A phenylalanine closes the chain of this target, a DUF952 domain-containing protein from Cyanophyceae. Its aromatic ring lies just beyond a short helix, at a site that also offers glutamates and a tyrosine on a strand. The binder is a nanobody, numbered sequentially along its chain.

Target: MALIFHIAERSQWQAAEADGVYQHPSLQTEGFIHCSTAEQVVWVANSFFRGQQGLVLLGIDSEQLGETLRYDEVEGVGAFPHVYGPIACDAVVQVLQFEPDADGTFALPSEVLSFEF

Starting nanobody: QVQLQESGGGLVQAGGSLRLSCAASGRTDSISISGWFRQAPGKEREFVAAIISSGGSTYDADSVKGRFAISRDNAKNTVYLQMNSLKPEDTAVYYCAAKTRDISGGRRLTESYWGQGTQVTVSS

Co-folded model of the target and the binder:
Amino acid sequence: MALIFHIAERSQWQAAEADGVYQHPSLQTEGFIHCSTAEQVVWVANSFFRGQQGLVLLGIDSEQLGETLRYDEVEGVGAFPHVYGPIACDAVVQVLQFEPDADGTFALPSEVLSFEF
Amino acid sequence: QVQLQESGGGLVQAGGSLRLSCAASGRTDSISISGWFRQAPGKEREFVAAIISSGGSTYDADSVKGRFAISRDNAKNTVYLQMNSLKPEDTAVYYCAAKTRDISGGRRLTESYWGQGTQVTVSS
């Protein structure tokens, strides 16, 4: 099982659980949901989410996404997993607390690293 | 294909230090994460430490935080685990692990590779 990750607001994840499907506004504005590999999570969190509370880290089974998943090159940064459609909640296999440290930065939960091998 | 070989294990007294080495060969440029795990007799294998190839961020298990440090020498394709203030509870077989990432045609291929293990024994 190869996981990809998405940083979500806890309240939006809870609402998605009721619907069975997670959607993000980026589907409308960009056409896809932004995700990360384990190697990319902390860079994304500290670049765009620094200091934000109330987040969860969603671990998604990439094998359940089929052809909606593409790894697109982001110039100067590298290839990122982009999901071109809503994500079924059944594809989310981990929901981890994801809170910043006192200085506002994030670290990768150890559960992610244990599972990566 | 990646091959991993651990070295540096042995017998050490409590409070002592050891440095483990993990030499990688083969397609080492595709390694995205390297790590150390350990397994004591009768216990499940547990995470010890990891280092991300890009940027070099490191992560440690709580049980070894402040005592163990993972590091990497890119020129030698070698990952190290410096173990200080060793305790009898650190006695285990230590395994080096590497995860490769290969992205082609918009798809990701990943593989995990493991060394054969090196014994660390900490006497009281």
């Amino acid at each position: 099982m190869a996981l990809i990750f998405h940083i979500a607001e806890r309240s939006q994840w809870q609402a998605a659980e009721a619907d069975g499907v997670y959607q993000h506004p980026s589907l409308q504005t960009e056409g896809f949901i932004h995700c990360s590999t384990a190697e990319q999570v902390v860079w994304v969190a500290n670049s765009f989410f620094r200091g934000q509370q109330g987040l969860v880290l969603l671990g998604i089974d990439s094998e359940q996404l089929g052809e909606t998943l593409r790894y697109d090159e982001v110039e100067g940064v590298g290839a990122f997993p982009h999901v071109y459609g809503p994500i079924a909640c059944d594809a989310v296999v981990q929901v981890l607390q994801f809170e910043p440290d006192a200085d506002g930065t994030f670290a990768l939960p150890s559960e992610v690293l244990s599972f990566e091998f | 294909q990646v091959q991993l070989q651990e070295s540096g294990g042995g017998l050490v007294q409590a409070g002592g230090s050891l440095r483990l080495s993990c030499a990688a060969s083969g397609r080492t440029d595709s390694i995205s994460i390297s790590g150390w795990f350990r397994q004591a007799p009768g216990k499940e294998r547990e995470f010890v430490a990891a280092i991300i190839s890009s940027g070099g961020s490191t992560y440690d298990a709580d049980s070894v935080k402040g005592r163990f440090a993972i590091s990497r020498d890119n020129a030698k394709n070698t990952v190290y685990l410096q173990m200080n203030s060793l305790k009898p509870e650190d006695t285990a077989v230590y395994y080096c692990a590497a995860k490769t990432r290969d992205i082609s045609g918009g798809r990701r291929l990943t593989e995990s590779y493991w060394g054969q293990g090196t014994q660390v024994t900490v006497s009281s």

Every structure and change in binding described here is a model's prediction, not an observation. Each design edits the template, the best nanobody so far.

## Position 107

What does Arg107→Tyr do in the nanobody's CDR3? The design ranks worse than the template. Either side chain only grazes the target's Tyr71, so the new ring gains no real contact. Elsewhere, the binder's Ile33 loses its packing against the target's Glu116.

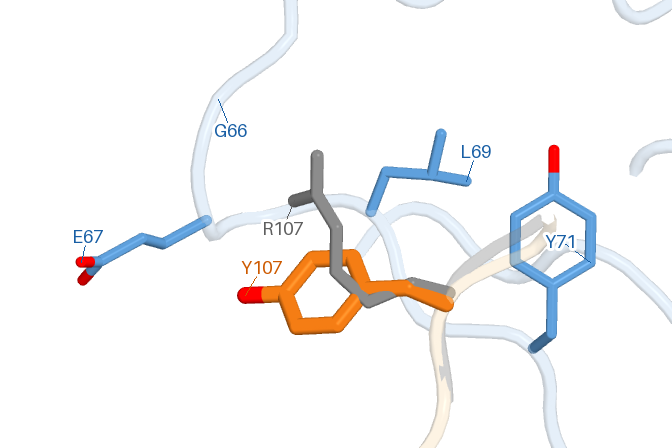
Arg107→Tyr near target Leu69 and Tyr71, with the old side chain gray, the new one orange and target residues blue. These views use one predicted model apiece and draw its polar contacts as dashes; the text follows the consensus of the predictions, so the two can differ.

## Positions 35 and 107

How about Gly35→Arg in CDR1 with Arg107→Thr? This pair scores far below the template, and the model cannot place the binder confidently. Gly35 sits just within reach of the target's Phe117, where a long side chain may not fit, though either edit could be responsible.

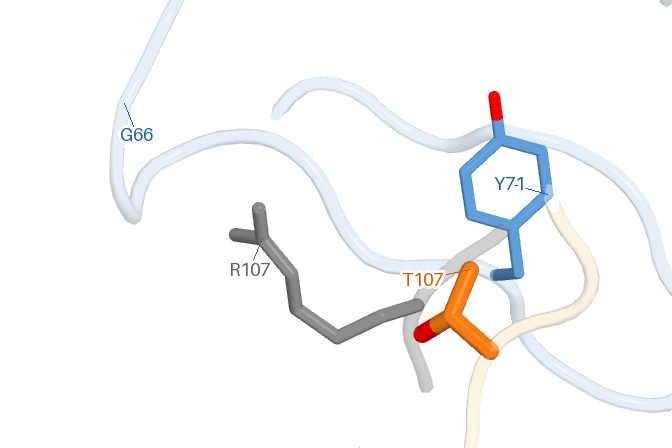
Arg107→Thr, laid onto the template's pose, near target Gly66 and Tyr71.

## Asparagine and lysine

And if the edits are Gly35→Asn and Arg107→Lys? The design comes out far behind in the prediction, again without a reliable pose. Lysine preserves the charge at 107, so suspicion falls on filling the space at Gly35.

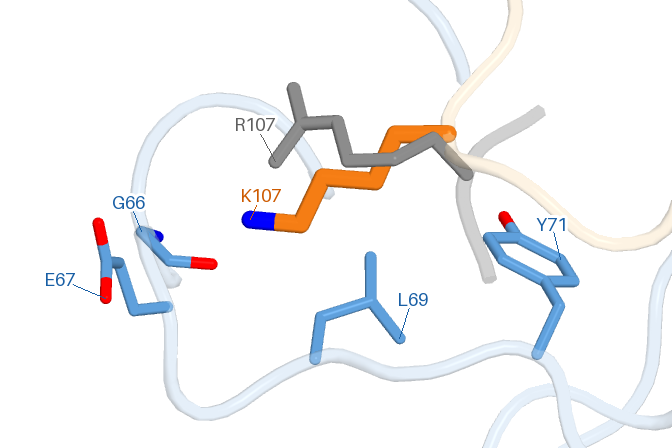
Arg107→Lys, laid onto the template's pose, near target Glu67, Leu69 and Tyr71.

## Positions 55, 108 and 112

What follows from Gly55→Asp in CDR2, with Arg108→Gln and Ser112→Ala in CDR3? The design ranks better and becomes the template. Gln108 keeps the hydrogen bond and packing with the target's Tyr71, but gives up arginine's contacts with Thr37 and the Leu3 backbone. The binder's Arg101 now packs against Thr37, perhaps using the vacated room. Position 112 still rests on the target's Phe117, and 55 makes no lasting contact. No single edit can claim the gain.

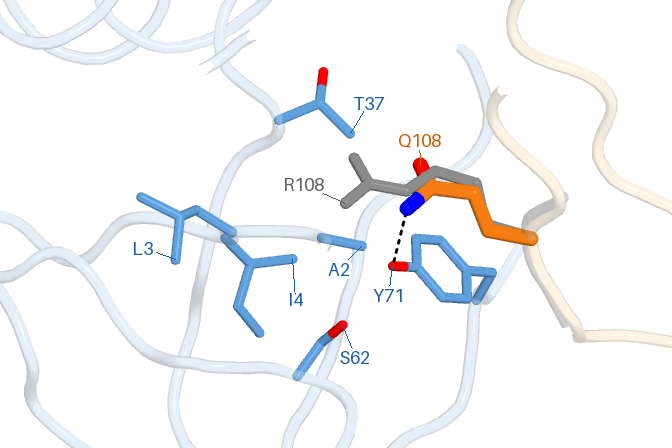
Arg108→Gln among target Leu3, Thr37 and Tyr71.

## Positions 108, 110 and 112

Suppose we make Gln108→Arg and Ala112→Ser, along with Thr110→Ser? The result scores below the template. Arg108 recovers its contacts with the target's Leu3 and Thr37, Ser112 still meets Phe117, and Ser110 loses a faint touch on Ala2. More contacts at 108 evidently do not guarantee a better design.

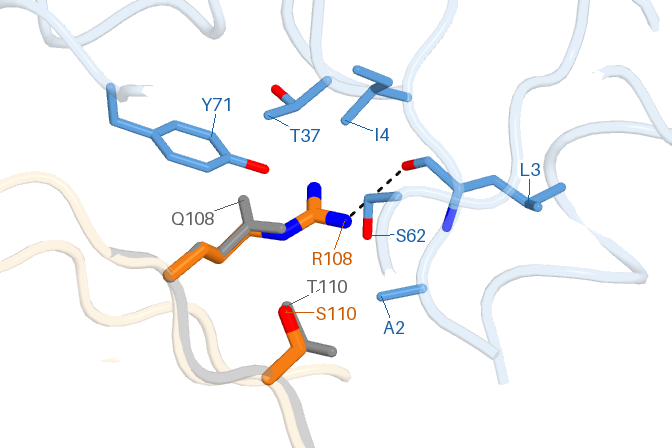
Gln108→Arg and Thr110→Ser near target Ala2, Leu3, Thr37 and Tyr71.

## Positions 99, 101 and 103

What happens to CDR3 with Lys99→Leu, Arg101→Gln and Ile103→Val? The design ranks far worse, and its placement is uncertain. In the template, Lys99 hydrogen-bonds to the backbone of the target's Glu116, Arg101 forms salt bridges with Glu39 and Glu116, and Ile103 packs against Tyr71 and Ala79. Removing two positive charges beside an acidic patch is the likeliest cause.

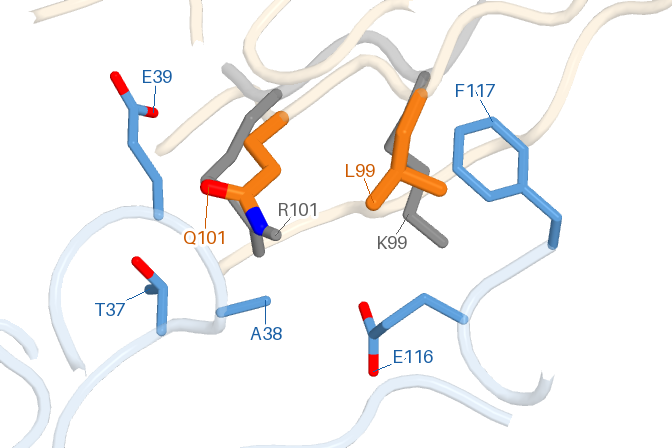
Arg101→Gln and Lys99→Leu near target Glu39, Glu116 and Phe117.

## Position 59

What does Tyr59→Gln do in CDR2? It comes out ahead in the prediction and is carried forward. The tyrosine lay against the target's Ala107, Leu108 and Leu113. Glutamine packs against Ser110 and Leu113 and hydrogen-bonds to the backbone of Leu108, Pro109, Val112 and Leu113. An amide can both donate and accept hydrogen bonds, which probably suits the exposed backbone where this loop enters the helix. Nearby, the binder's Phe47 shifts onto the target's Ser114, and its Ile52 reaches Leu113.

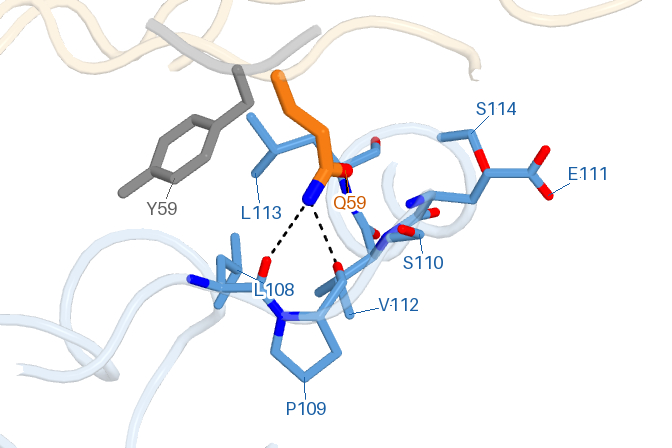
Tyr59→Gln beside the target stretch from Leu108 to Ser114.

## Positions 35, 50 and 108

Where do Gly35→Asn, Ala50→Tyr and Gln108→Thr leave us? The design scores far below the template, with no dependable pose. Ala50 in CDR2 sits against the target's Leu113, where a ring may crowd the helix, and threonine may be too short to bond with the target's Tyr71. This is also another design that fills the space at Gly35, although never as a lone edit.

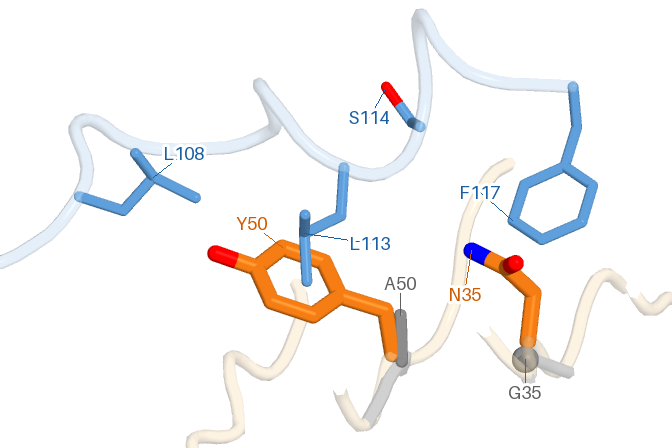
Ala50→Tyr and Gly35→Asn, laid onto the template's pose, near target Leu113 and Phe117.

## Positions 32 and 112

What about Ser32→Ala in CDR1 with Ala112→Arg? The pair ranks better, and both edits enter the template. Ala32 gives up serine's hydrogen bond to the target's Glu39. Ala112 had by now only brushed the target's Phe117, whereas arginine packs against it and hydrogen-bonds to the backbone of Met1 and Glu116. The binder's Ile33 also shifts from Glu39 to Leu113. The longer reach at 112 plausibly helps, but the edits come together.

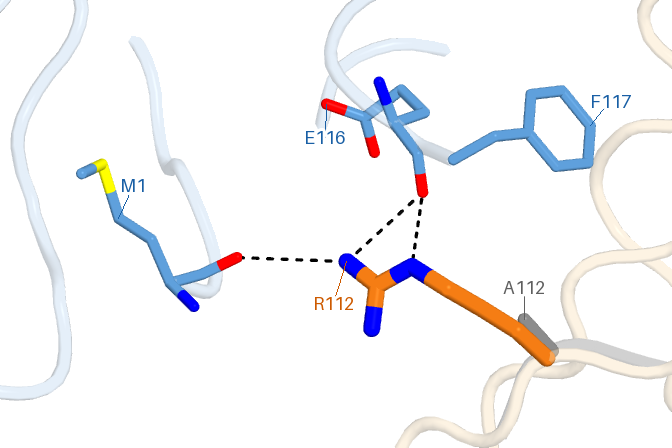
Ala112→Arg with target Met1, Glu116 and Phe117.

## Positions 32, 51 and 112

How does the binder take Ala32→Lys, Ile51→Pro and Arg112→Gly? It falls far behind in the prediction, and no pose is convincing. Glycine leaves no side chain to meet the target's Phe117, while position 32 had only skimmed Glu39. Ile51 had no stable target contact, but proline there could distort the strand leading into CDR2.

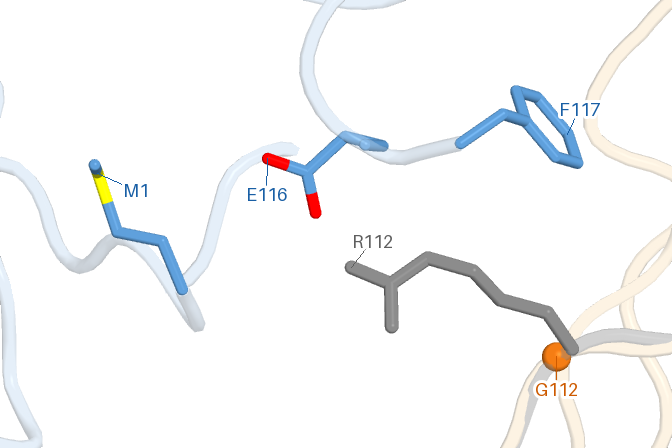
Arg112→Gly, laid onto the template's pose, near target Met1, Glu116 and Phe117.

## Positions 52 and 106

What comes of Ile52→Leu in CDR2 and Gly106→Trp in CDR3? This design ranks worse. Leucine keeps isoleucine's partners, the target's Glu39 and Leu113. Gly106 made a backbone-to-backbone hydrogen bond with the target's Tyr71; tryptophan loses it and merely brushes Leu69, Arg70 and Tyr71. Glycine's flexibility may be what permits that bond, though the leucine could also carry a cost.

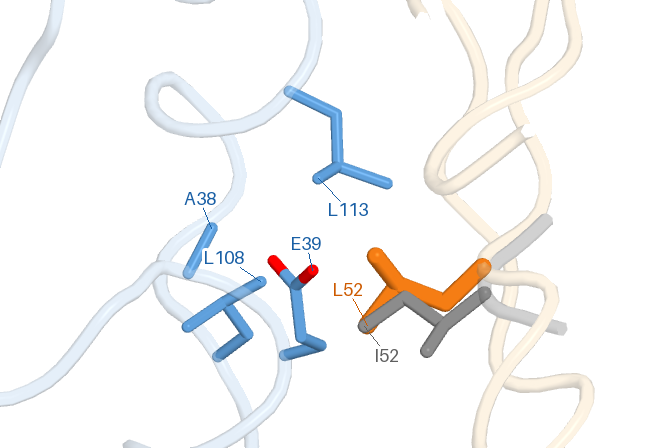
Ile52→Leu among target Ala38, Glu39, Leu108 and Leu113.

## Position 112

What does Arg112→Met change on its own? It scores about level with the template, which keeps its arginine. Methionine packs against the target's Phe117 but lacks the hydrogen bonds to Met1 and Glu116. This suggests that a long side chain reaching the ring matters more here than charge or those bonds.

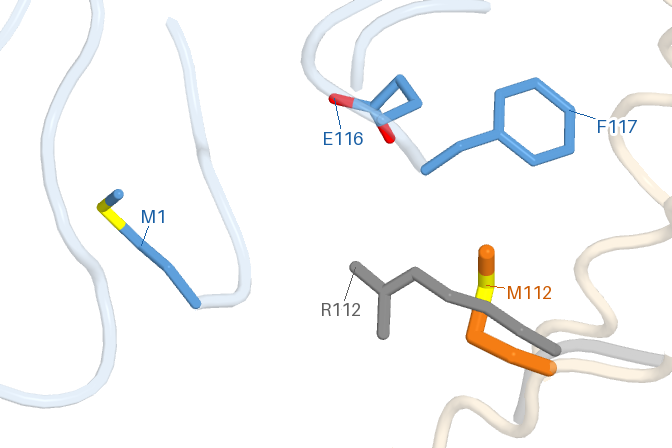
Arg112→Met with target Met1, Glu116 and Phe117.

## Positions 33, 52 and 101

And Ile33→Met, Ile52→Leu and Arg101→Asn together? They score far below the template. Positions 33 and 52 both lose their packing on the target's Leu113, as does the binder's Ala50. Asn101 hydrogen-bonds to the target's Glu39 but cannot replace arginine's salt bridges to Glu39 and Glu116. Both the hydrophobic contact and the charge pairing thin out, and either could account for the drop.

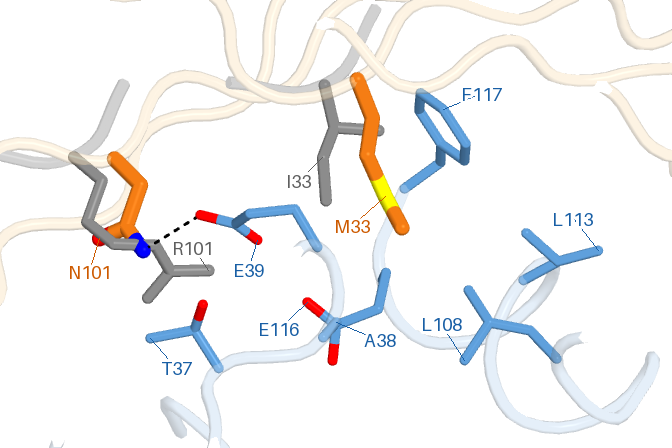
Ile33→Met and Arg101→Asn near target Glu39, Leu113, Glu116 and Phe117.

## Positions 34, 106 and 108

What is the effect of Ser34→Pro in CDR1, with Gly106→Lys and Gln108→Leu? The design ranks far worse, and the model settles on no trustworthy pose. Gly106 and Gln108 both hydrogen-bonded to the target's Tyr71, which leucine's side chain cannot do. Ser34 only grazed the target's Phe117, but proline could strain the binder's own backbone.

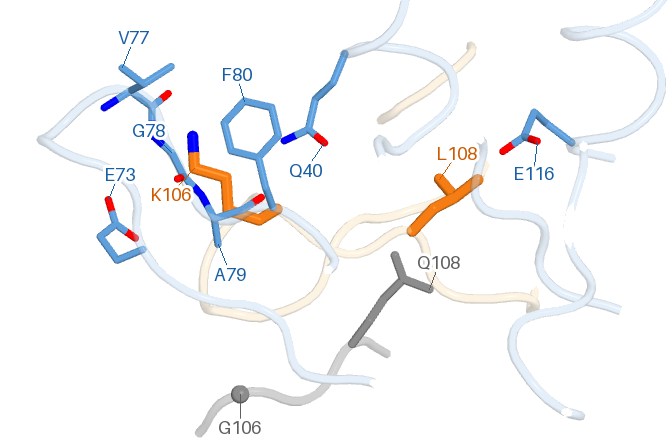
Gln108→Leu and Gly106→Lys, laid onto the template's pose, near target Glu73, Ala79 and Phe80.

## Position 103

What does Ile103→Val do alone? The prediction is roughly a tie, and isoleucine stays. Valine, one carbon smaller, still packs against the target's Tyr71 and Ala79. That tolerance points toward the edits at Lys99 and Arg101 as the trouble in the earlier design that included this valine.

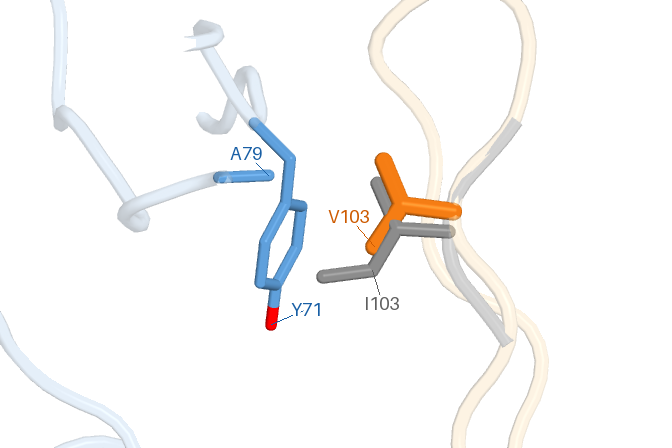
Ile103→Val against target Tyr71 and Ala79.

## Positions 34, 54 and 97

What if we combine Ser34→Gly, Ser54→Gly in CDR2 and Ala97→Leu in CDR3? The design comes out far behind in the prediction. Positions 34 and 54 remain at the fringe of the interface, and Leu97 packs against the target's Phe117 as alanine did. However, the binder's Gln59 loses its hydrogen bonds to the target's Leu108 and Pro109. The bulkier leucine may shift the fit, or the glycines may loosen the loops.

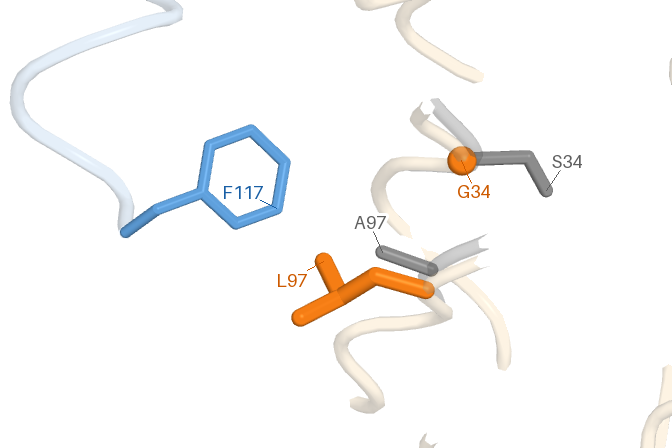
Ala97→Leu and Ser34→Gly beside target Phe117.

## Position 52

How does Ile52→Leu fare by itself? It ranks worse, so isoleucine stays. Both side chains pack against the target's Glu39 and Leu113, and the binder's Arg112 even gains a hydrogen bond to the Phe117 backbone, so the contacts do not explain the loss. The leucine may have contributed to both earlier setbacks that included it.

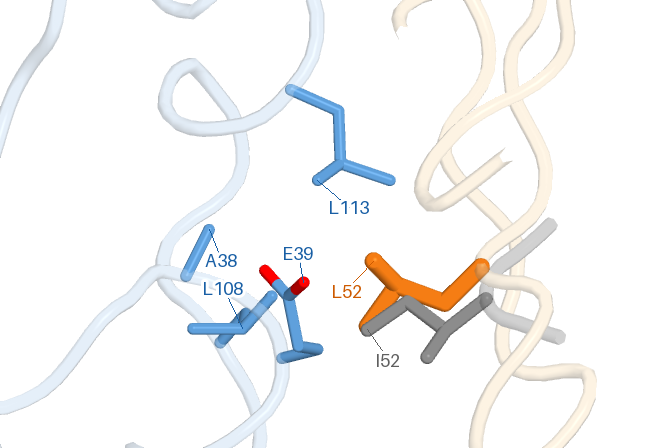
Ile52→Leu near target Ala38, Glu39, Leu108 and Leu113.

## What the target asks of a binder

The best design carries Ser32→Ala, Gly55→Asp, Tyr59→Gln, Arg108→Gln and Ser112→Arg, the last by way of alanine. It ranks far better than the start, with a confidently predicted interface.

Final nanobody: QVQLQESGGGLVQAGGSLRLSCAASGRTDSIAISGWFRQAPGKEREFVAAIISSDGSTQDADSVKGRFAISRDNAKNTVYLQMNSLKPEDTAVYYCAAKTRDISGGRQLTERYWGQGTQVTVSS

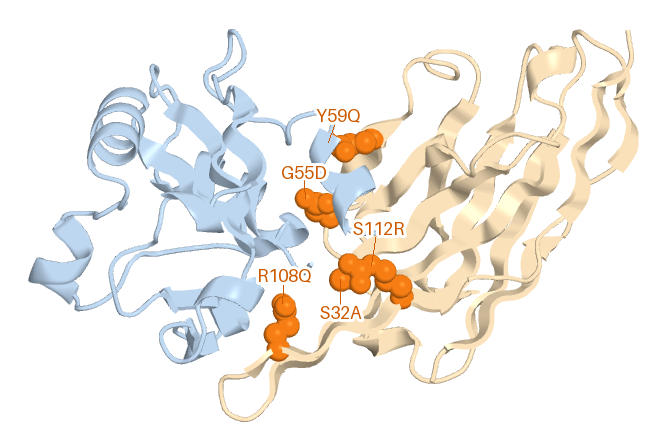
The final complex, with the target pale blue, the binder pale orange and side chains that differ from the start as orange spheres.

The predictions favor a largely nonpolar pocket around the target's Phe117, built from the binder's Ile33, Phe37, Ala97 and Trp114, with a long side chain such as arginine or methionine at 112. The target's Leu113 is covered by Ile33, Ala50 and Ile52, with isoleucine preferred over leucine at 52. Beside it, glutamine at 59 bonds to exposed target backbone and outranks tyrosine.

The target's Glu39 and Glu116 appear to call for positive charge, supplied by Lys99 and Arg101. Its Tyr71 is best met by glycine at 106, glutamine at 108, and isoleucine or valine at 103.

The predictions disfavor designs that add bulk at binder positions 35, 50 or 97, put proline at 34 or 51, or remove the charges at 99 and 101. Those edits only appear in combinations, so each is a caution rather than a demonstrated cause.